Target, a DUF6292 domain-containing protein from Pseudonocardiaceae: MIDDLRDYLAAVSAQVGVGLESCCWGSEAPAWAYVALDWRLSGRDVALLWDAGSGWSIATEPDMGRDLDVVARLDGEVSPPPAAVADFVAALRSDASPEATTAA

Starting binder, a nanobody (VHH): QVQLVESGGGLVQPGGSLRLSCAASGFTVSDYLMTWVRQAPGKGPEWIAVIEGDRPEIRTDSTKGRFTISRDNAKNTLYLQMTSLKPEDTALYYCAKFESDGGLKYYRGPGTQVTVSS

Predicted starting complex, target first:
């Protein structure tokens, strides 16, 4: 568990081109976070999701705020360095084509 | 079904006050983290305030001291009390519910427009 979720989210949000104002989080167990991103995928708003059990994922939000549609999950650490989260987002954002399938 | 319907928006002069309401159905508001978020044209969403359990918190410095989040459990309704309104507060205001059991879920209503005109 991150000792200061707010500080971690501030660093992650800056790396992905937004700020803490774009984040919402709950710090009671299990801790979670929602980071609204400033771009859209297939006509839907895009967000990062995080929870202390499963780590980061990217989702799209339907217009009426219904269920989130998780489109990618970040493998590995639950709380990786902010730069790793930014790389994850950048890979999906550029991934309008399939050439991004072999990152090693 | 989770439904959230915001109301109470409108046109108000700078310095004025407004109370937004969010009627919730399909769940009990006191069981979840509830929040107000706003979005001005051409800007990203901004998370203003949360209430989780009995703990309200304003999450944006620009609204601290001017906005208050609360809820009425008997009416299953969330509120945002706004005072000392400024033109920069002009936005579409949404209430939202977060649910973290079995993965993070997020629901919001269609929003209510607040316009602070000079």
């Amino acid at each position: 568990m991150i000792d200061d979720l707010r500080d971690y989210l501030a660093a992650v949000s800056a790396q992905v081109g937004v700020g803490l104002e774009s984040c919402c989080w709950g710090s009671e167990a299990p801790a979670w976070a929602y980071v609204a991103l400033d771009w859209r995928l297939s006509g839907r708003d895009v967000a990062l999701l995080w929870d202390a059990g499963s780590g980061w994922s990217i989702a799209t939000e339907p217009d009426m705020g219904r269920d989130l549609d998780v489109v990618a999950r970040l493998d590995g650490e639950v709380s990786p360095p902010p730069a790793a989260v930014a790389d994850f987002v950048a890979a999906l954002r550029s991934d309008a084509s399939p050439e991004a399938t072999t990152a090693a | 079904q989770v439904q959230l319907v915001e109301s109470g928006g409108g046109l108000v002069q700078p310095g004025g006050s407004l109370r937004l309401s969010c009627a919730a159905s399909g769940f009990t508001v006191s069981d979840y983290l509830m929040t107000w978020v706003r979005q001005a044209p051409g800007k990203g969403p901004e998370w203003i305030a949360v209430i989780e359990g009995d703990r309200p918190e304003i999450r944006t410095d620009s609204t601290k001291g001017r906005f208050t989040i609360s809820r009425d459990n008997a009416k299953n309704t969330l509120y945002l009390q706004m005072t000392s309104l400024k033109p920069e507060d002009t936005a579409l205001y949404y209430c939202a519910k977060f649910e973290s059991d079995g993965g993070l879920k997020y629901y919001r209503g269609p929003g209510t427009q607040v316009t602070v005109s000079s």

The site centered on target strands carrying C24, W25, W32 and Y34. Binder framework residue W47 lay across target S22 to C24 and Y34, its backbone hydrogen-bonded to that of target E21. From the binder's CDR loops, L33, F98, S100 and L104 surrounded target W32, while R59 hydrogen-bonded to the backbone of target W25. Residues are numbered sequentially along each chain, not by an antibody scheme. All structures were modeled, so every effect on binding is a prediction rather than a measurement.

Each step modified the template, meaning the best design up to that point.

## Step 1: position 59

Changing R to Y at position 59, in CDR2, sent computed binding down. Arginine had rested against target W25 and hydrogen-bonded to its backbone, whereas tyrosine found no lasting contact. A new hydrogen bond from binder R55 to target S27 apparently did not compensate.

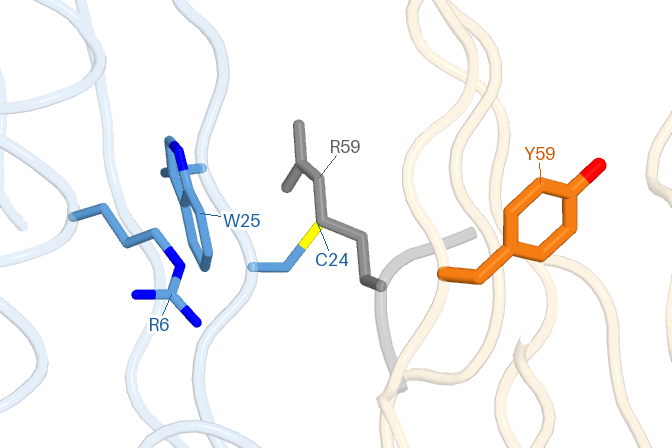
R to Y at position 59, with the old side chain gray, the new one orange, and target R6, C24 and W25 blue. In every panel, a dashed line is a polar contact in that particular model; the text follows the consensus of the predictions, so the two can differ.

## Step 2: positions 29, 58 and 105

With V to L at position 29, I to Q at 58 and K to R at 105, computed binding went down. None of the original residues, one from each CDR, had touched the target consistently, and only R105 gained a contact, a salt bridge to target D67. The contacts did not explain the decline.

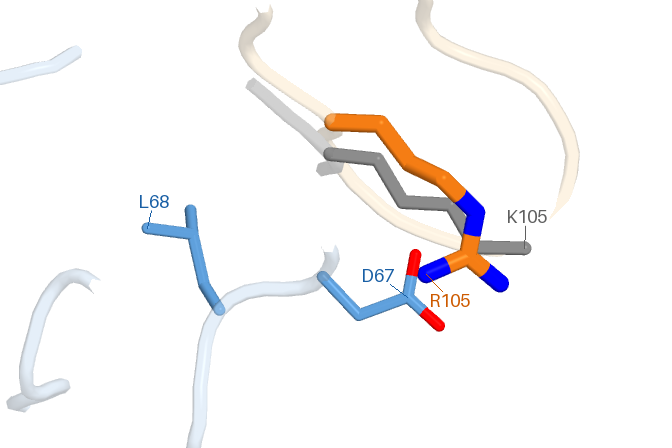
K to R at position 105, with target D67 and L68.

## Step 3: positions 52, 57 and 105

This step combined E to R at position 52, E to Q at 57 and K to I at 105, and computed binding fell sharply. In CDR2, E52 had sat near the like-charged target E28, and E57 had grazed target R6. Although arginine might seem a better neighbor for an acid, the variant could not be placed reliably on the target, and no single change could be blamed.

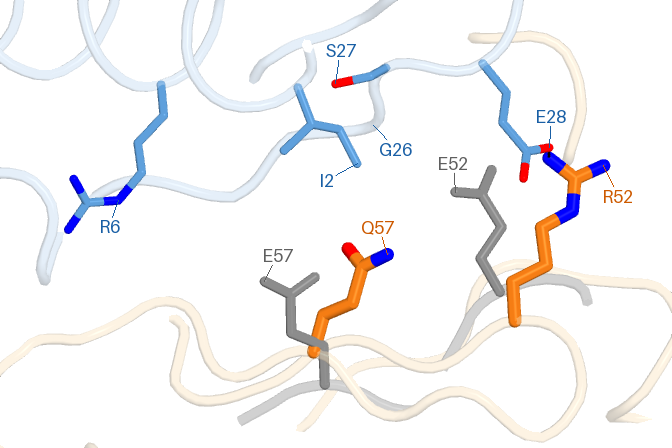
E to R at position 52 and E to Q at 57, with target R6, S27 and E28.

## Step 4: positions 33 and 100

After L to F at position 33 and S to A at 100, computed binding went up, and the variant became the template. In CDR1, L33 had reached only target W32, while the larger phenylalanine also met C24 and W25. In CDR3, alanine kept serine's contact with target W32 but lacked its polar hydroxyl. Better nonpolar coverage from either change may have outweighed the lost contact between binder E46 and target E21.

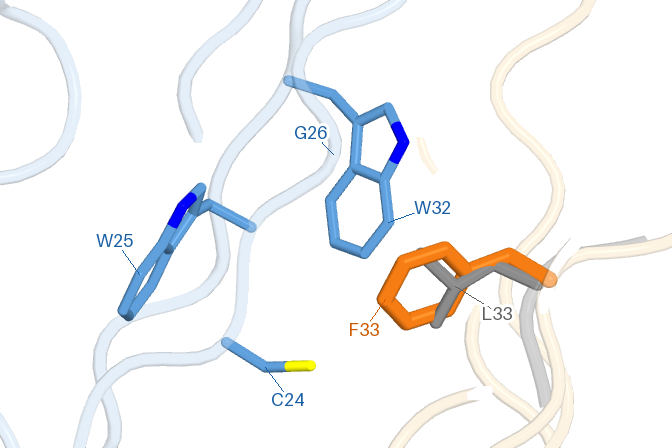
L to F at position 33, with target C24, W25, G26 and W32.

## Step 5: positions 33, 52 and 59

Together, F to V at position 33, E to N at 52 and R to M at 59 drove computed binding far down. No dependable complex emerged. The changes removed the ring lying on target C24, W25 and W32, the acid near target E28, and the arginine bonded to target W25, but their effects could not be separated.

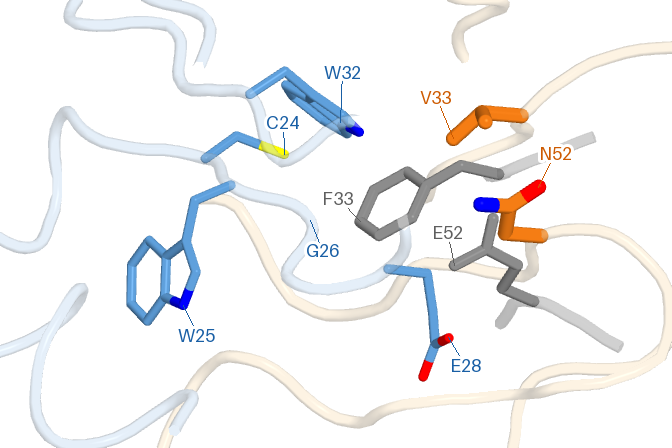
F to V at position 33 and E to N at 52, with target C24, W25, E28 and W32.

## Step 6: positions 98 and 104

The CDR3 changes F to P at position 98 and L to P at 104 lowered computed binding greatly. Both original side chains had pressed against target W32 and Y34, and the variant had no well-defined placement. Proline restricts the backbone and lacks an amide hydrogen, so the loop may have lost its shape as well as its packing.

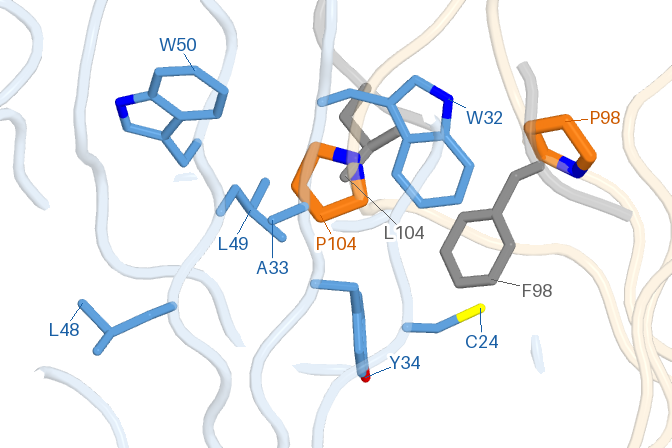
F to P at position 98 and L to P at 104, overlaid on the template's pose, with target C24, W32, Y34 and L49.

## Step 7: positions 50, 98 and 104

When V to T at position 50 accompanied F to R at 98 and L to I at 104, computed binding dropped steeply. V50, in CDR2, had only brushed target C24, whereas F98 and L104 had covered target W32 and Y34. Putting a charge into that largely nonpolar patch was a plausible cause, though there was no reliable pose to confirm it.

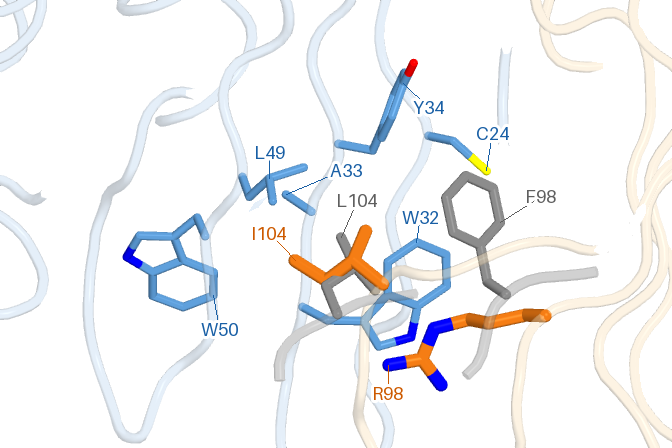
F to R at position 98 and L to I at 104, with target C24, W32, Y34 and L49.

## Step 8: position 106

Changing Y to W at position 106, in CDR3, raised computed binding and gave a new template. The larger ring kept target Y34 and exchanged E61 and L68 for M64 and G65, where glycine's lack of a side chain may have let it lie close. Elsewhere, binder E52 gained hydrogen bonds to target S27 and the E28 backbone, while binder R108 lost its salt bridge to target E61.

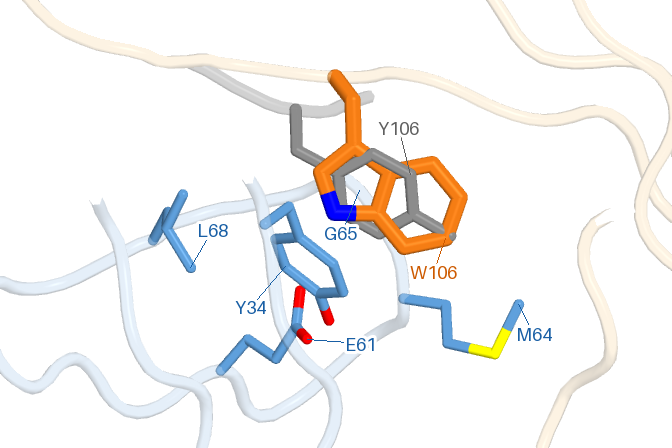
Y to W at position 106, with target Y34, E61, M64, G65 and L68.

## Step 9: position 98

With F to I at position 98 alone, computed binding went far down. Isoleucine still touched target W32 but no longer C24 or Y34, and binder E52 lost its hydrogen bonds to the target. Hydrophobicity alone seemed insufficient where a broad ring had spanned the patch.

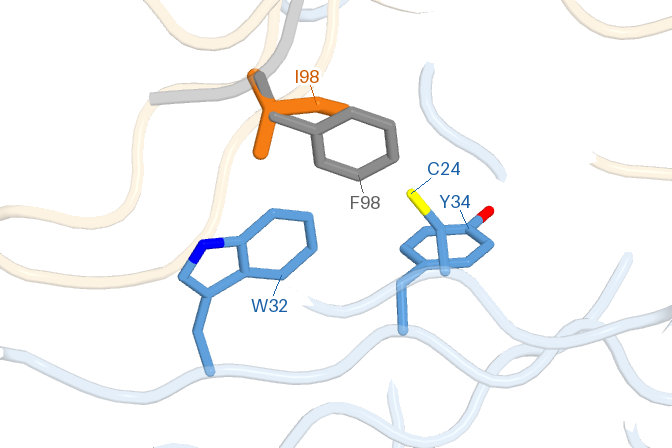
F to I at position 98, with target C24, W32 and Y34.

## Step 10: positions 35, 52 and 105

Combining T to L at position 35, E to D at 52 and K to R at 105 brought a large fall in computed binding. Positions 35, in CDR1, and 105 remained marginal contacts. The shorter D52 kept a hydrogen bond to the target S27 backbone but lost glutamate's other bonds and packing, while staying near the negative target E28. Binder W47 also lost its backbone bond to target E21, and either loss may have mattered.

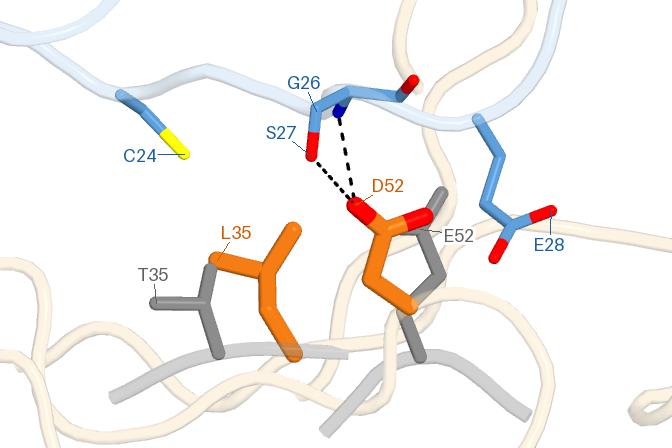
E to D at position 52 and T to L at 35, with target C24, G26, S27 and E28.

## Step 11: positions 98 and 106

Pairing F to I at position 98 with W to R at 106 sent computed binding sharply down. I98 again reached only target W32, and R106 left target Y34 and M64 for R66 and a salt bridge with D67. The binder shifted, parting its L104 from target W32 and its Y94 from target M64. The new charge pair did not appear to replace the aromatic packing.

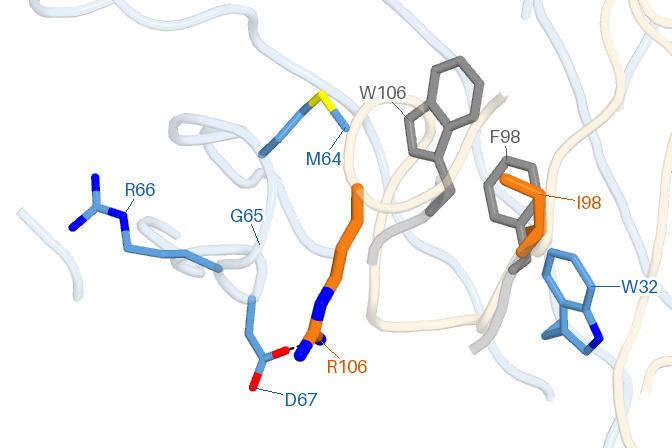
F to I at position 98 and W to R at 106, with the old binder overlaid on the new pose beside target W32, M64, R66 and D67.

## Step 12: positions 33, 104 and 107

After F to L at position 33, L to I at 104 and Y to N at 107, computed binding stayed about level, and the template was kept. L33 retained only target W32, I104 held W32 while trading Y34 for L49, and position 107 still skimmed target G65. The narrower contact at 33 was either inexpensive or offset by another change.

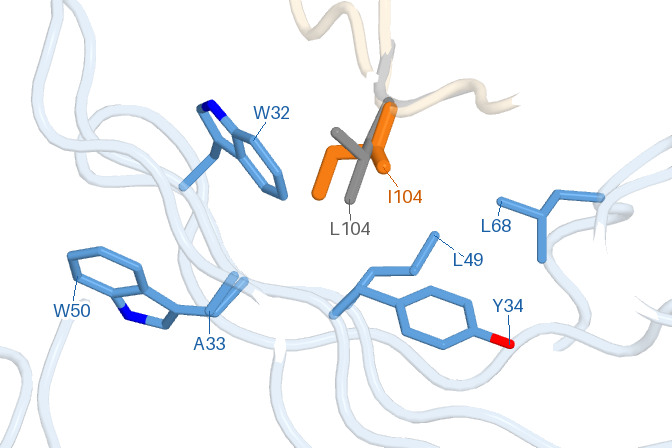
L to I at position 104, with target W32, Y34 and L49.

## Step 13: position 59

On its own, R to S at position 59 took computed binding far down. No trustworthy pose remained. Serine was probably too short to reproduce arginine's packing against target W25 or its hydrogen bond to that residue's backbone.

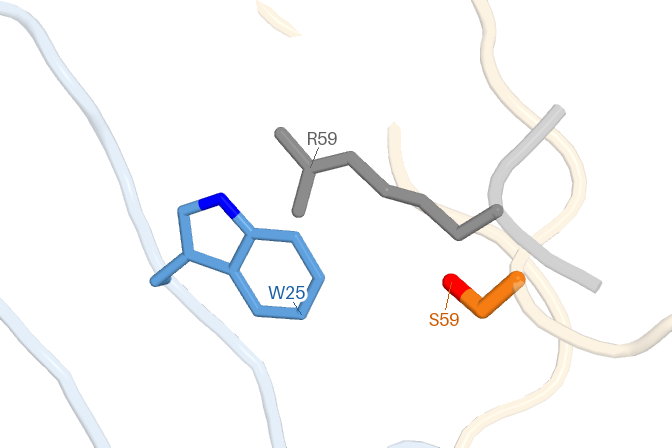
R to S at position 59, with target W25.

## Step 14: position 106

The change of W to T at position 106 cut computed binding heavily. Threonine kept target Y34 but lost M64 and G65. Binder Y94 also left target M64, and binder E52 lost its bonds to target S27. The salt bridge from binder R108 to target E61 returned without rescuing the design, suggesting that a large ring at 106 mattered more.

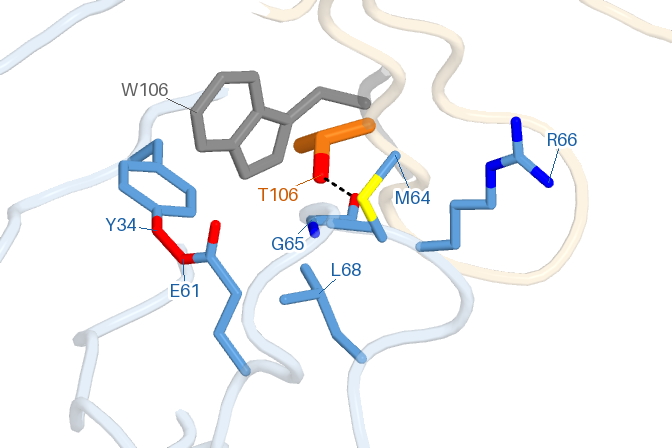
W to T at position 106, with target Y34, E61, M64 and G65.

## Step 15: positions 98, 100 and 101

With F to W at position 98, A to V at 100 and D to E at 101, computed binding rose, and all three entered the template. W98 kept target C24, W32 and Y34, V100 kept W32, and position 101 still made no stable contact. The larger side chains may have filled the same patch more completely, though neither was tested alone. The gain came despite binder F33 leaving target C24, and binder W47 and E52 losing bonds to the backbones of target S22 and S27, respectively.

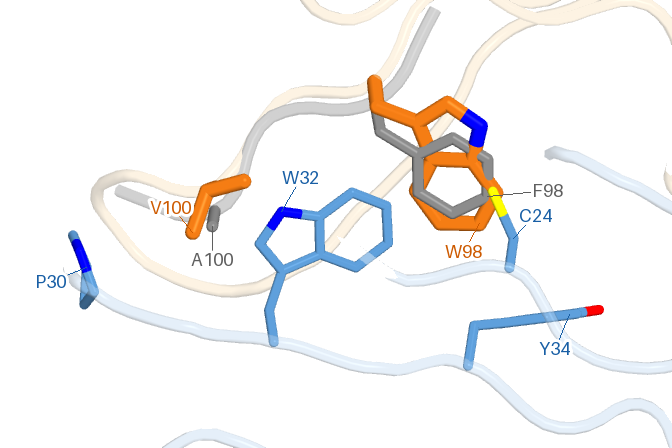
F to W at position 98 and A to V at 100, with target C24, P30, W32 and Y34.

## Step 16: positions 33, 59 and 104

Introducing F to P at position 33, R to Y at 59 and L to N at 104 pushed computed binding far down. P33 kept only target W32, which the polar N104 no longer packed against. The binder moved, pulling its P45 off target A36 and M64 and its W98 off target C24. Unlike in step 1, Y59 preserved the packing and hydrogen bond at target W25, and binder E52 gained contacts, so lost nonpolar packing was the likelier cause.

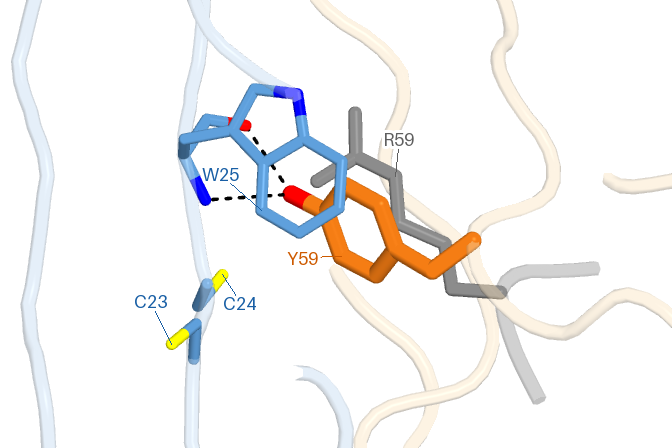
R to Y at position 59, with target C23, C24 and W25.

## Step 17: position 107

Changing Y to N at position 107, in CDR3, left computed binding essentially unchanged, and the template stood. Both side chains only grazed target G65, consistent with a position at the fringe of the interface.

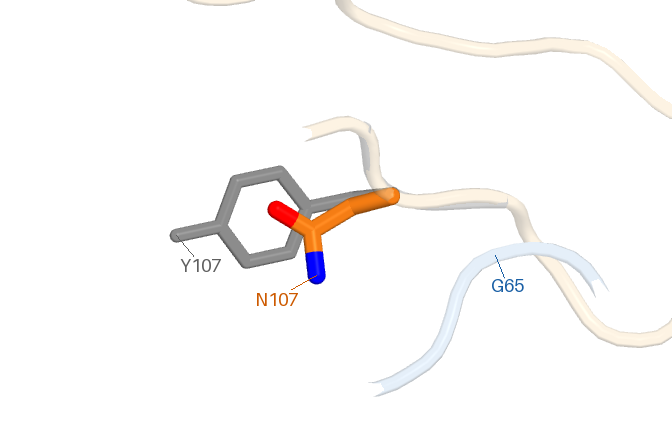
Y to N at position 107, with target G65.

## The resulting design

The best design came from step 15: QVQLVESGGGLVQPGGSLRLSCAASGFTVSDYFMTWVRQAPGKGPEWIAVIEGDRPEIRTDSTKGRFTISRDNAKNTLYLQMTSLKPEDTALYYCAKWEVEGGLKWYRGPGTQVTVSS

It carried L to F at position 33, F to W at 98, S to V at 100, D to E at 101 and Y to W at 106. Its computed binding was far above that of the starting nanobody, and its interface was predicted with confidence.

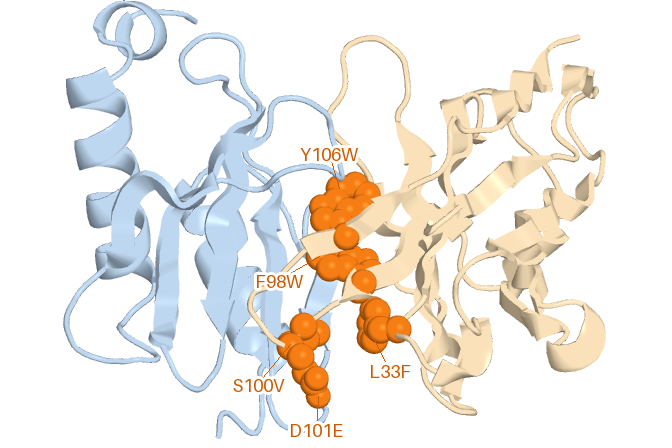
The whole final complex, with the target pale blue, the binder pale orange, and side chains that differ from the start as orange spheres.

## What the predictions favored

The predictions favored large aromatic side chains at binder positions 98 and 106, the first spanning target C24, W32 and Y34 and the second linking target Y34 to M64 and G65. Nonpolar residues at binder positions 33, 100 and 104 completed the cover around target W32, with leucine at 33 and isoleucine at 104 tolerated in combination. Arginine was preferred at 59, where it reached the backbone of target W25.

The binder framework also carried the interface, although it was never varied. W47 lay along target E21 to C24, P45 and Y94 met target M64, and R108 formed a salt bridge with target D63. Binder E52 remained despite the nearby target E28, since every replacement, always made alongside other changes, came with much lower computed binding.

The predictions disfavored giving up the ring at 98 or 106 and replacing the arginine at 59. Combinations that put proline, charge or a polar amide around target W32 also fared poorly, and salt bridges to target D67 appeared only in variants whose computed binding went down.